# Supplementary Note: Sequential Mutation of a Minibinder against Ribosomal Protein P2

The target was ribosomal protein P2 from Methylophilus, possibly a single domain of it.

Target sequence: MGLFDSVAGAMMNKVMGDKGPLAKLAMELFQQYGGLPGILQTLKNGGLSQQVDSWVGKGANMNVNADQIGAALGSSVLAGIAAKLNMTTDELSDKIAEYLPDVVNQLTPNGVVENNPALIMSRLMGMLK

Starting minibinder sequence: SEEELYRRRIKYALDRLGISEEELSEDEYDFLYYMARFLRGTPDKEVYNVLKQFLERVMKEKAKQ

The two are predicted to dock like this:
Amino acid sequence: MGLFDSVAGAMMNKVMGDKGPLAKLAMELFQQYGGLPGILQTLKNGGLSQQVDSWVGKGANMNVNADQIGAALGSSVLAGIAAKLNMTTDELSDKIAEYLPDVVNQLTPNGVVENNPALIMSRLMGMLK
Amino acid sequence: SEEELYRRRIKYALDRLGISEEELSEDEYDFLYYMARFLRGTPDKEVYNVLKQFLERVMKEKAKQ
Repeated sequence: MGLFDSVAGAMMNKVMGDKGPLAKLAMELFQQYGGLPGILQTLKNGGLSQQVDSWVGKGANMNVNADQIGAALGSSVLAGIAAKLNMTTDELSDKIAEYLPDVVNQLTPNGVVENNPALIMSRLMGMLK
Repeated sequence: SEEELYRRRIKYALDRLGISEEELSEDEYDFLYYMARFLRGTPDKEVYNVLKQFLERVMKEKAKQ
């Protein structure tokens, strides 16, 4: 049952706010790529260093698109995650491109990429309204 | 196994808070499982505090319904 497509997902949105399904997506990504530091490094290795730096630093977040996400994170790895979330790889890549800049920015409020899972989870919970 | 660890940590939090597993929807429990897996290397005290934070939000919302 997909987070974005089910009645159960609608109930989770009441508990977690509009961004509840995105928190589960974020945890899947962090699990797959080695937490917040791991996914950011993977994106940097994929040619998106300026974009990642803009998300962590002060100022305007630079955009990315789904093709850049797929190239950097790996389409076959993303397909596995997408299957777990009952969406297509293209839908997943679109969601990541749309939301990851803001999520990273909010998870790094002092410009520092934390590697404490409890702190990261607490920040994700704070985003859920 | 790690899955047993996750389930034990969830059970511990539910027991401490007086919440029956049957009070949780499948999605709510699934989210707890994702959190426990994410926190697998985290000390028990910190895991409990995070799970408690989520569960308190769940129970507050259910009380409104």

All structures and all binding effects described here were computed from models, and none was measured.

## T42->S + E46->D + F54->L

The mutant combining T42->S, E46->D and F54->L was predicted to stabilize the complex, and it became the parent sequence. In the loop between binder helices 2 and 3, T42 had only grazed target P117 and A118. S42 hydrogen-bonded to N116 and to the backbone of A118, and packed on A118. On helix 3, D46 gained a hydrogen bond to N116, while L54 left M12 and M16 for M125. The binder also shifted in its modelled pose, and D30 lost its salt bridge with K24. The new polar contacts around N116 may have helped, but the three mutations were not separated.

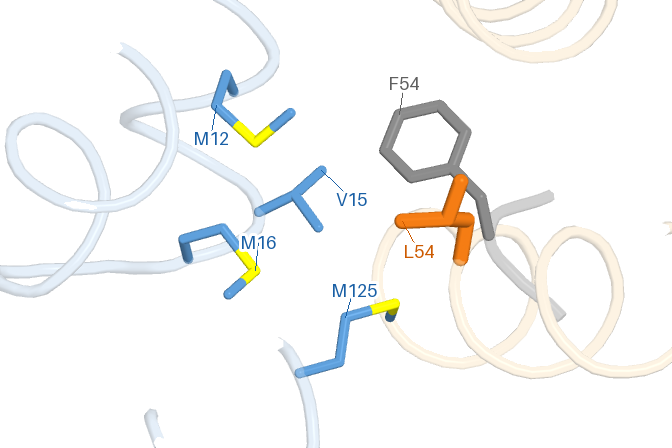
F54->L on the binder, with target residues M12, V15, M16 and M125; the old side chain is gray, the new one orange and the target blue. Here and below, any dashes link polar atoms that lie close in one sampled model; some don't hold up in repeat predictions, and the text doesn't count them.

## F31->I + D46->E

Joining F31->I to D46->E was computed to be strongly unfavorable, so the parent sequence was kept. Position 31, on helix 2, faced M11, M12 and V15 of the target, and isoleucine touched the same three residues as phenylalanine. E46 likewise kept the hydrogen bond to N116. The visible losses were elsewhere: S42 gave up its hydrogen bond to N116 and its packing on A118, and R57 left M16. Those losses may have contributed, but the contacts at the mutated positions did not explain so large a drop.

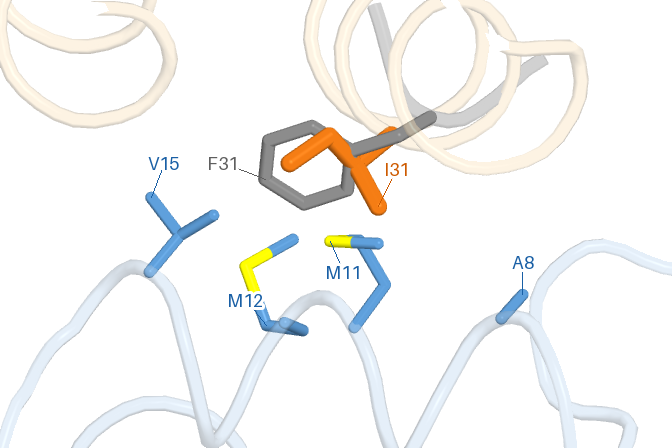
F31->I on the binder, with target residues A8, M11, M12 and V15.

## Y34->V + L39->I

With Y34->V and L39->I together, the mutant was predicted to be neutral, and the parent sequence stayed in place. Both positions lie on helix 2. Y34 had packed on A8 and M27, whereas V34 made only light contact with L3 and A8. I39 kept the packing of L39 on P117 and A118 and added M121. Leucine and isoleucine are similar in size and equally nonpolar, which probably explains why this patch accepted either.

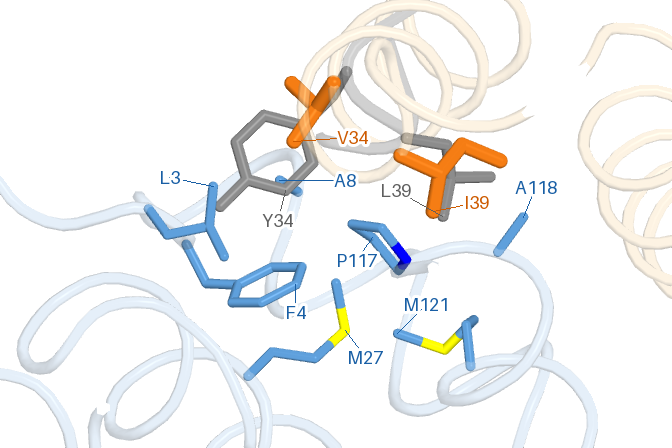
L39->I and Y34->V on the binder, with target residues L3, F4, A8, M27, P117, A118 and M121.

## D30->R + Y34->V + K45->E

The mutant with D30->R, Y34->V and K45->E also ranked about level with the parent sequence in predicted binding and was not carried forward. On helix 2, D30 had barely reached V7; R30 packed on V7 and formed a salt bridge with D5, a match of opposite charges. V34 exchanged the M27 contact of tyrosine for L3 while keeping A8. Position 45, on helix 3, had no steady target contact before or after. The new salt bridge brought no visible net gain in this combination.

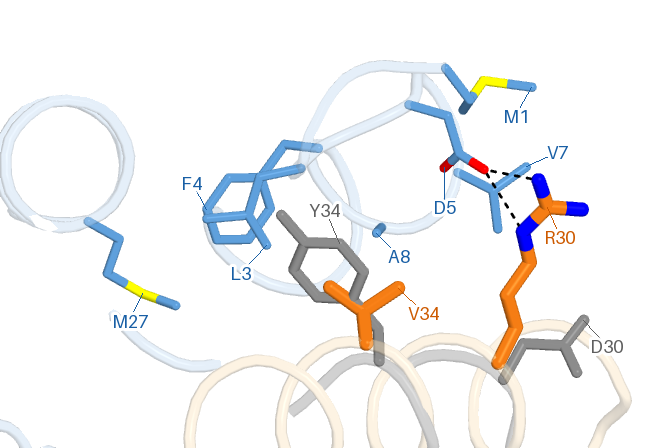
Y34->V and D30->R on the binder, with target residues M1, L3, F4, D5, V7, A8 and M27.

## Y34->M + F38->Q + V50->M

Predicted affinity decreased greatly when Y34->M, F38->Q and V50->M were combined, and the parent sequence was retained. F38, on helix 2, had packed on M27, F30, Q31 and M121. Q38 packed on M27 alone and hydrogen-bonded to Q31. M34 swapped M27 for F4, and on helix 3 M50 swapped A118 for M125. Placing a polar amide among largely nonpolar target residues was a likely cost, although the other two mutations may have added to it.

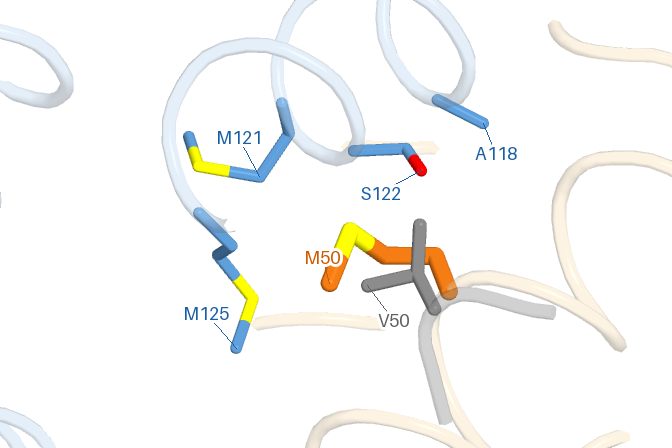
V50->M on the binder, with target residues A118, M121, S122 and M125.

## E3->K + Y34->K + S42->A

The E3->K, Y34->K and S42->A mutant ranked worse in predicted binding, leaving the parent sequence unchanged. K34 formed a salt bridge with target D5 but lost the packing of tyrosine on A8 and M27. In the loop, A42 packed on P117 but lost both hydrogen bonds made by S42, since alanine has no polar side-chain group. Position 3, on helix 1, had no steady contact in either form. The lost hydrogen bonds may have outweighed the new salt bridge.

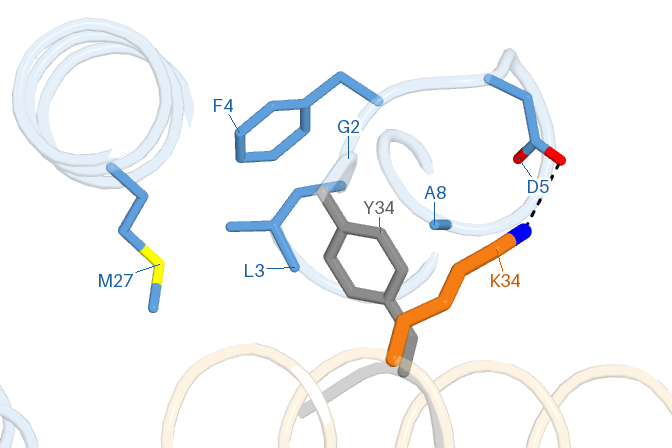
Y34->K on the binder, with target residues G2, L3, F4, D5, A8 and M27.

## Y34->S + S42->A + D46->E

Combining Y34->S, S42->A and D46->E was predicted to be strongly deleterious, and the parent sequence was kept. S34, small and polar, only brushed G2, L3 and A8. A42 again lost the hydrogen bonds to N116 and the A118 backbone, while E46 preserved its own bond to N116. M35 and V50 also dropped contacts with M121 and S122, respectively. Less packing at position 34 and fewer hydrogen bonds at position 42 may both have counted, but their shares could not be told apart.

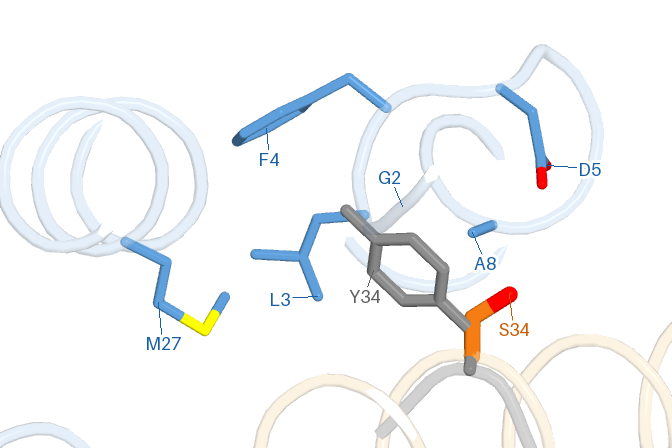
Y34->S on the binder, with target residues G2, L3, F4, D5, A8 and M27.

## Y34->V + L39->I + Q53->M

The mutant carrying Y34->V, L39->I and Q53->M was computed to be favorable and became the new parent sequence. V34 touched L3 and A8 lightly, and I39 kept P117 and A118. On helix 3, Q53 had packed on M125; M53 packed on both S122 and M125. The first two mutations had been neutral as a pair, so the predicted gain probably came from Q53->M, where a nonpolar side chain suited the neighboring methionine.

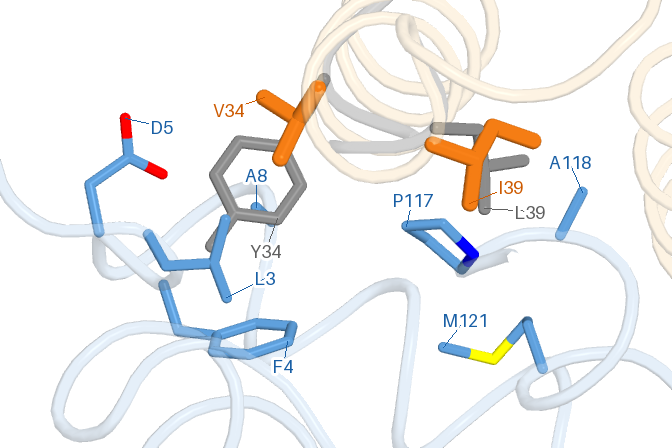
L39->I and Y34->V on the binder, with target residues L3, F4, D5, A8, P117, A118 and M121.

## D27->H + V50->L

D27->H with V50->L was predicted to destabilize the complex, and the parent sequence was not replaced. H27, on helix 2, packed on V7 as D27 had. L50, on helix 3, kept A118, M121 and S122. The one recorded loss was the packing of R57 on M16, so the contacts gave little explanation for the result.

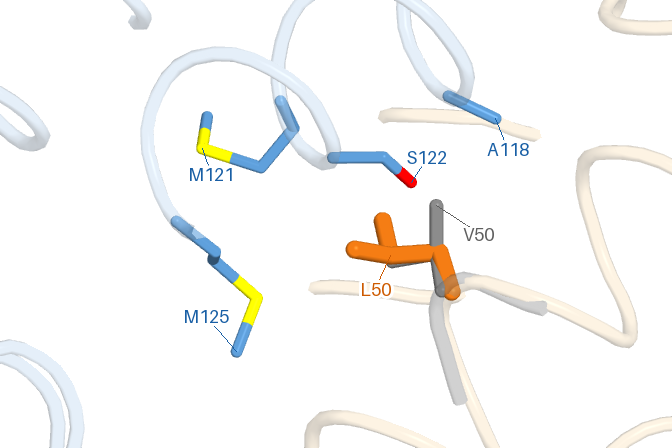
V50->L on the binder, with target residues A118, M121, S122 and M125.

## E28->K + V34->L + V47->I

For the E28->K, V34->L and V47->I mutant, predicted affinity fell sharply, and the parent sequence stood. K28, on helix 2, still packed on M11 despite its reversed charge. L34 packed on L3 but no longer reached A8, and I47, on helix 3, grazed A118 as valine had. F38 lost M121 and R57 lost M16. These losses may have mattered, but no single mutation could be blamed.

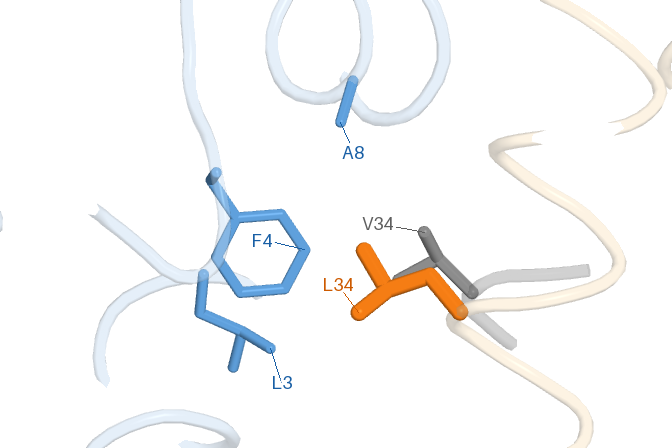
V34->L on the binder, with target residues L3, F4 and A8.

## D27->H + E28->M

The pairing of D27->H and E28->M was computed to be highly unfavorable and was not carried forward. H27 remained on V7 and M28 on M11, with no other contact change recorded. The mutant did remove two acidic side chains from helix 2, but the contacts themselves did not account for the result.

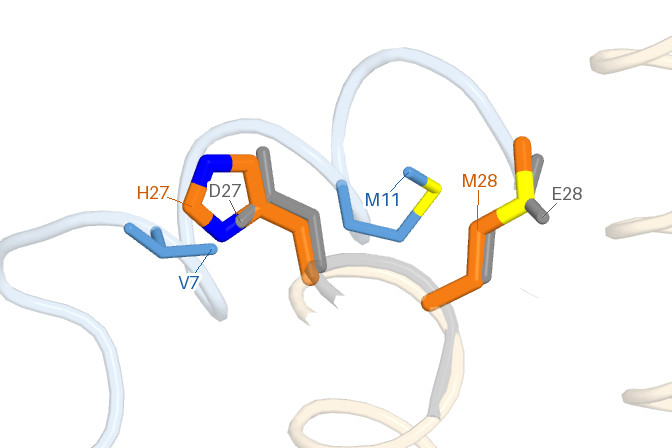
D27->H and E28->M on the binder, with target residues V7 and M11.

## F38->Y + L54->Q + R57->F

Together, F38->Y, L54->Q and R57->F were predicted to be deleterious, so the parent sequence remained. Y38 kept L3, M27 and M121 but lost F30. On helix 3, Q54 only skimmed M125, where L54 had packed. F57 kept the packing on V15, M16 and M125 and added K129, but lost the hydrogen bond from R57 to the backbone of M125. Added polarity at positions 38 and 54 and the missing hydrogen bond were all plausible costs.

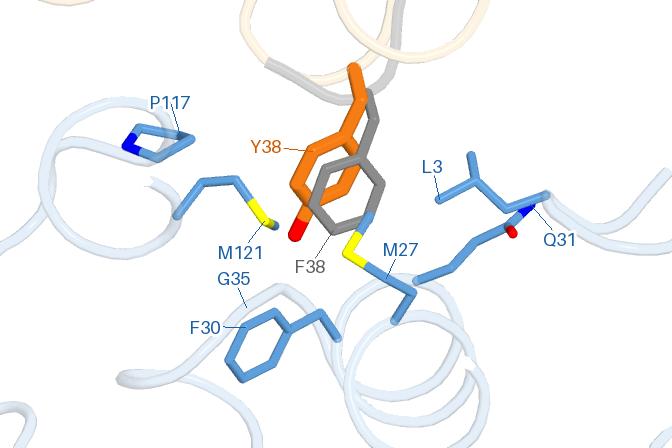
F38->Y on the binder, with target residues L3, M27, F30, Q31, G35, P117 and M121.

## F38->Y + P43->R

The F38->Y and P43->R mutant ranked far worse in predicted binding than the parent sequence, which was kept. Y38 again lost F30 while holding L3, M27 and M121. In the loop, R43 gave up the faint contact of P43 with N116. The hydroxyl of tyrosine may have fitted poorly beside nonpolar residues, but the effect of P43->R was not isolated.

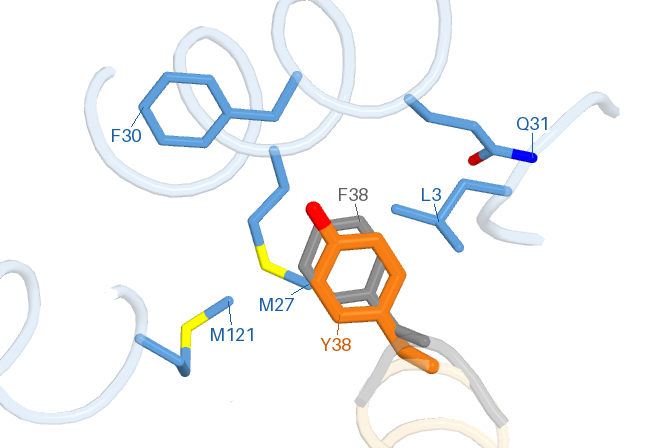
F38->Y on the binder, with target residues L3, M27, F30, Q31 and M121.

## F31->M + I39->K + V47->G

With F31->M, I39->K and V47->G, the mutant was predicted to be strongly deleterious, and the parent sequence was retained. F31 had packed on M11, M12 and V15, I39 on P117 and A118, and V47 had grazed A118. The model gave no reliable placement for the mutant, so its new contacts could not be read. A charged lysine in place of isoleucine in a nonpolar patch was one likely problem.

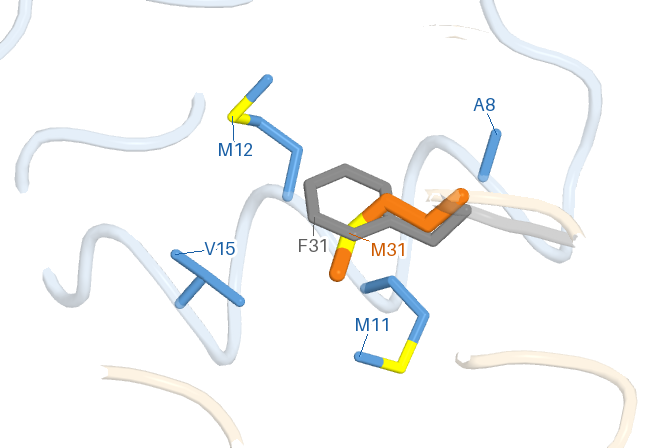
F31->M on the binder, laid onto the earlier design's pose, with target residues A8, M11, M12 and V15.

## D27->V + S42->F

Putting D27->V and S42->F together was predicted to destabilize the complex severely, and the parent sequence was unchanged. D27 had packed on V7, and S42 had bonded to N116 and the A118 backbone. The mutant's binding position was too uncertain to interpret. Phenylalanine, bulky and nonpolar, could not have replaced the side-chain hydrogen bonds of serine, which may have contributed.

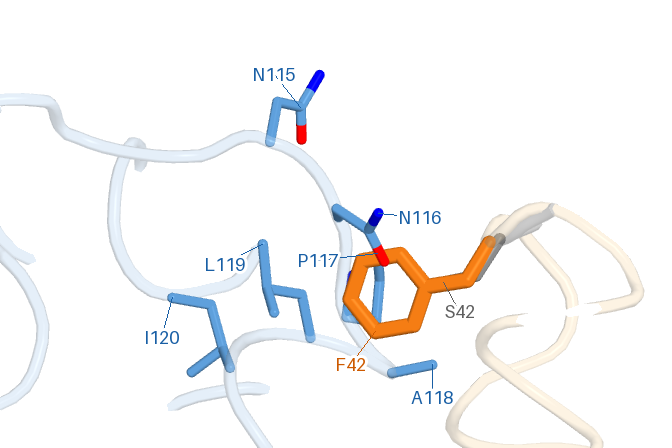
S42->F on the binder, laid onto the earlier design's pose, with target residues N115, N116, P117, A118, L119 and I120.

## F31->L + V34->K + R37->E

The F31->L, V34->K and R37->E mutant was predicted to be neutral, and it did not displace the parent sequence. L31 kept M11, M12 and V15. K34 packed on A8, where V34 had made only light contact, and E37 lost a faint contact with M1. Leucine probably served at position 31 because it is nonpolar and still large enough to fill much of the same space, though offsetting effects could not be excluded.

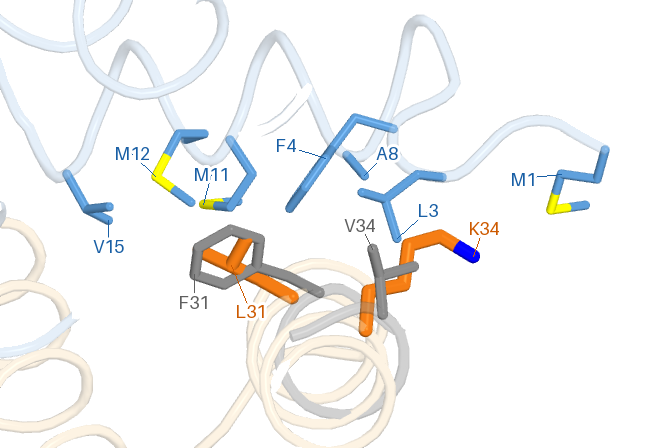
F31->L and V34->K on the binder, with target residues M1, L3, F4, A8, M11, M12 and V15.

## D30->R + F31->L

Predicted affinity increased when D30->R was joined to F31->L, and this mutant became the parent sequence. D30 had made no steady contact; R30 packed on D5 and V7 and formed a salt bridge with D5. L31 held M11 and M12 but let go of V15, which V58 picked up from helix 3. V34 also gained F4. Attraction between R30 and D5 was a likely contributor, but the two mutations were not separated.

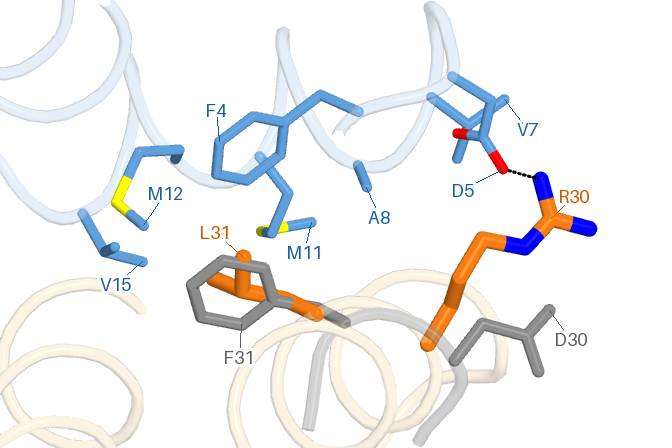
F31->L and D30->R on the binder, with target residues F4, D5, V7, A8, M11, M12 and V15.

## Final Design

The D30->R + F31->L mutant was the best design overall, with predicted binding far better than that of the starting minibinder.

Final minibinder sequence: SEEELYRRRIKYALDRLGISEEELSEDEYRLLYVMARFIRGSPDKDVYNVLKMLLERVMKEKAKQ

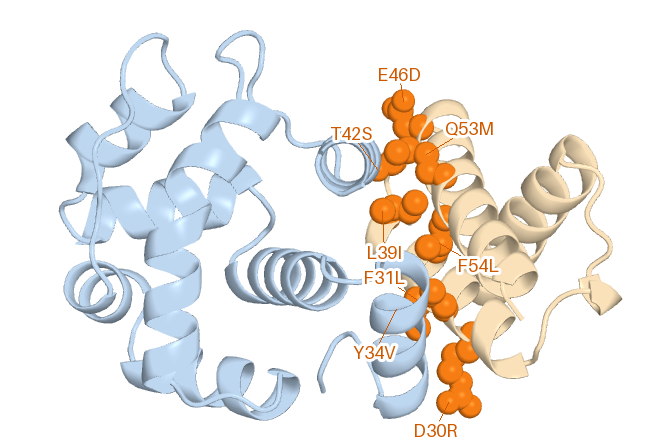
The whole final complex, with the target pale blue, the binder pale orange and the side chains that differ from the start shown as orange spheres.

## What This Target Wanted from a Binder

The predictions favored a nonpolar core on helix 2. F38 sat against L3, M27, F30 and M121, and every mutant that replaced it with tyrosine or glutamine ranked worse. Position 39 accepted leucine or isoleucine against P117 and A118, while lysine appeared only in a failed combination. At position 31, leucine and phenylalanine both served against M11 and M12; isoleucine and methionine occurred only in much weaker mutants, always with other mutations.

Helix 3 called for M53 and L54 near M125, with V50 against A118, M121 and S122. R57 supplied a hydrogen bond to the backbone of M125. The evidence for M53 was the clearest, because its companion mutations had been neutral without it.

Polar groups were favored at particular places: S42 and D46 beside N116, and R30 opposite D5. Mutants with alanine or phenylalanine at position 42 all ranked worse, though never as single changes. Position 34 was more tolerant, since valine and lysine both appeared in neutral mutants.

The predictions advised against polar substitutions in the nonpolar core, against losing the hydrogen bonds of S42, and, more tentatively, against changing D27 or E28, whose unfavorable mutants the contacts did not explain.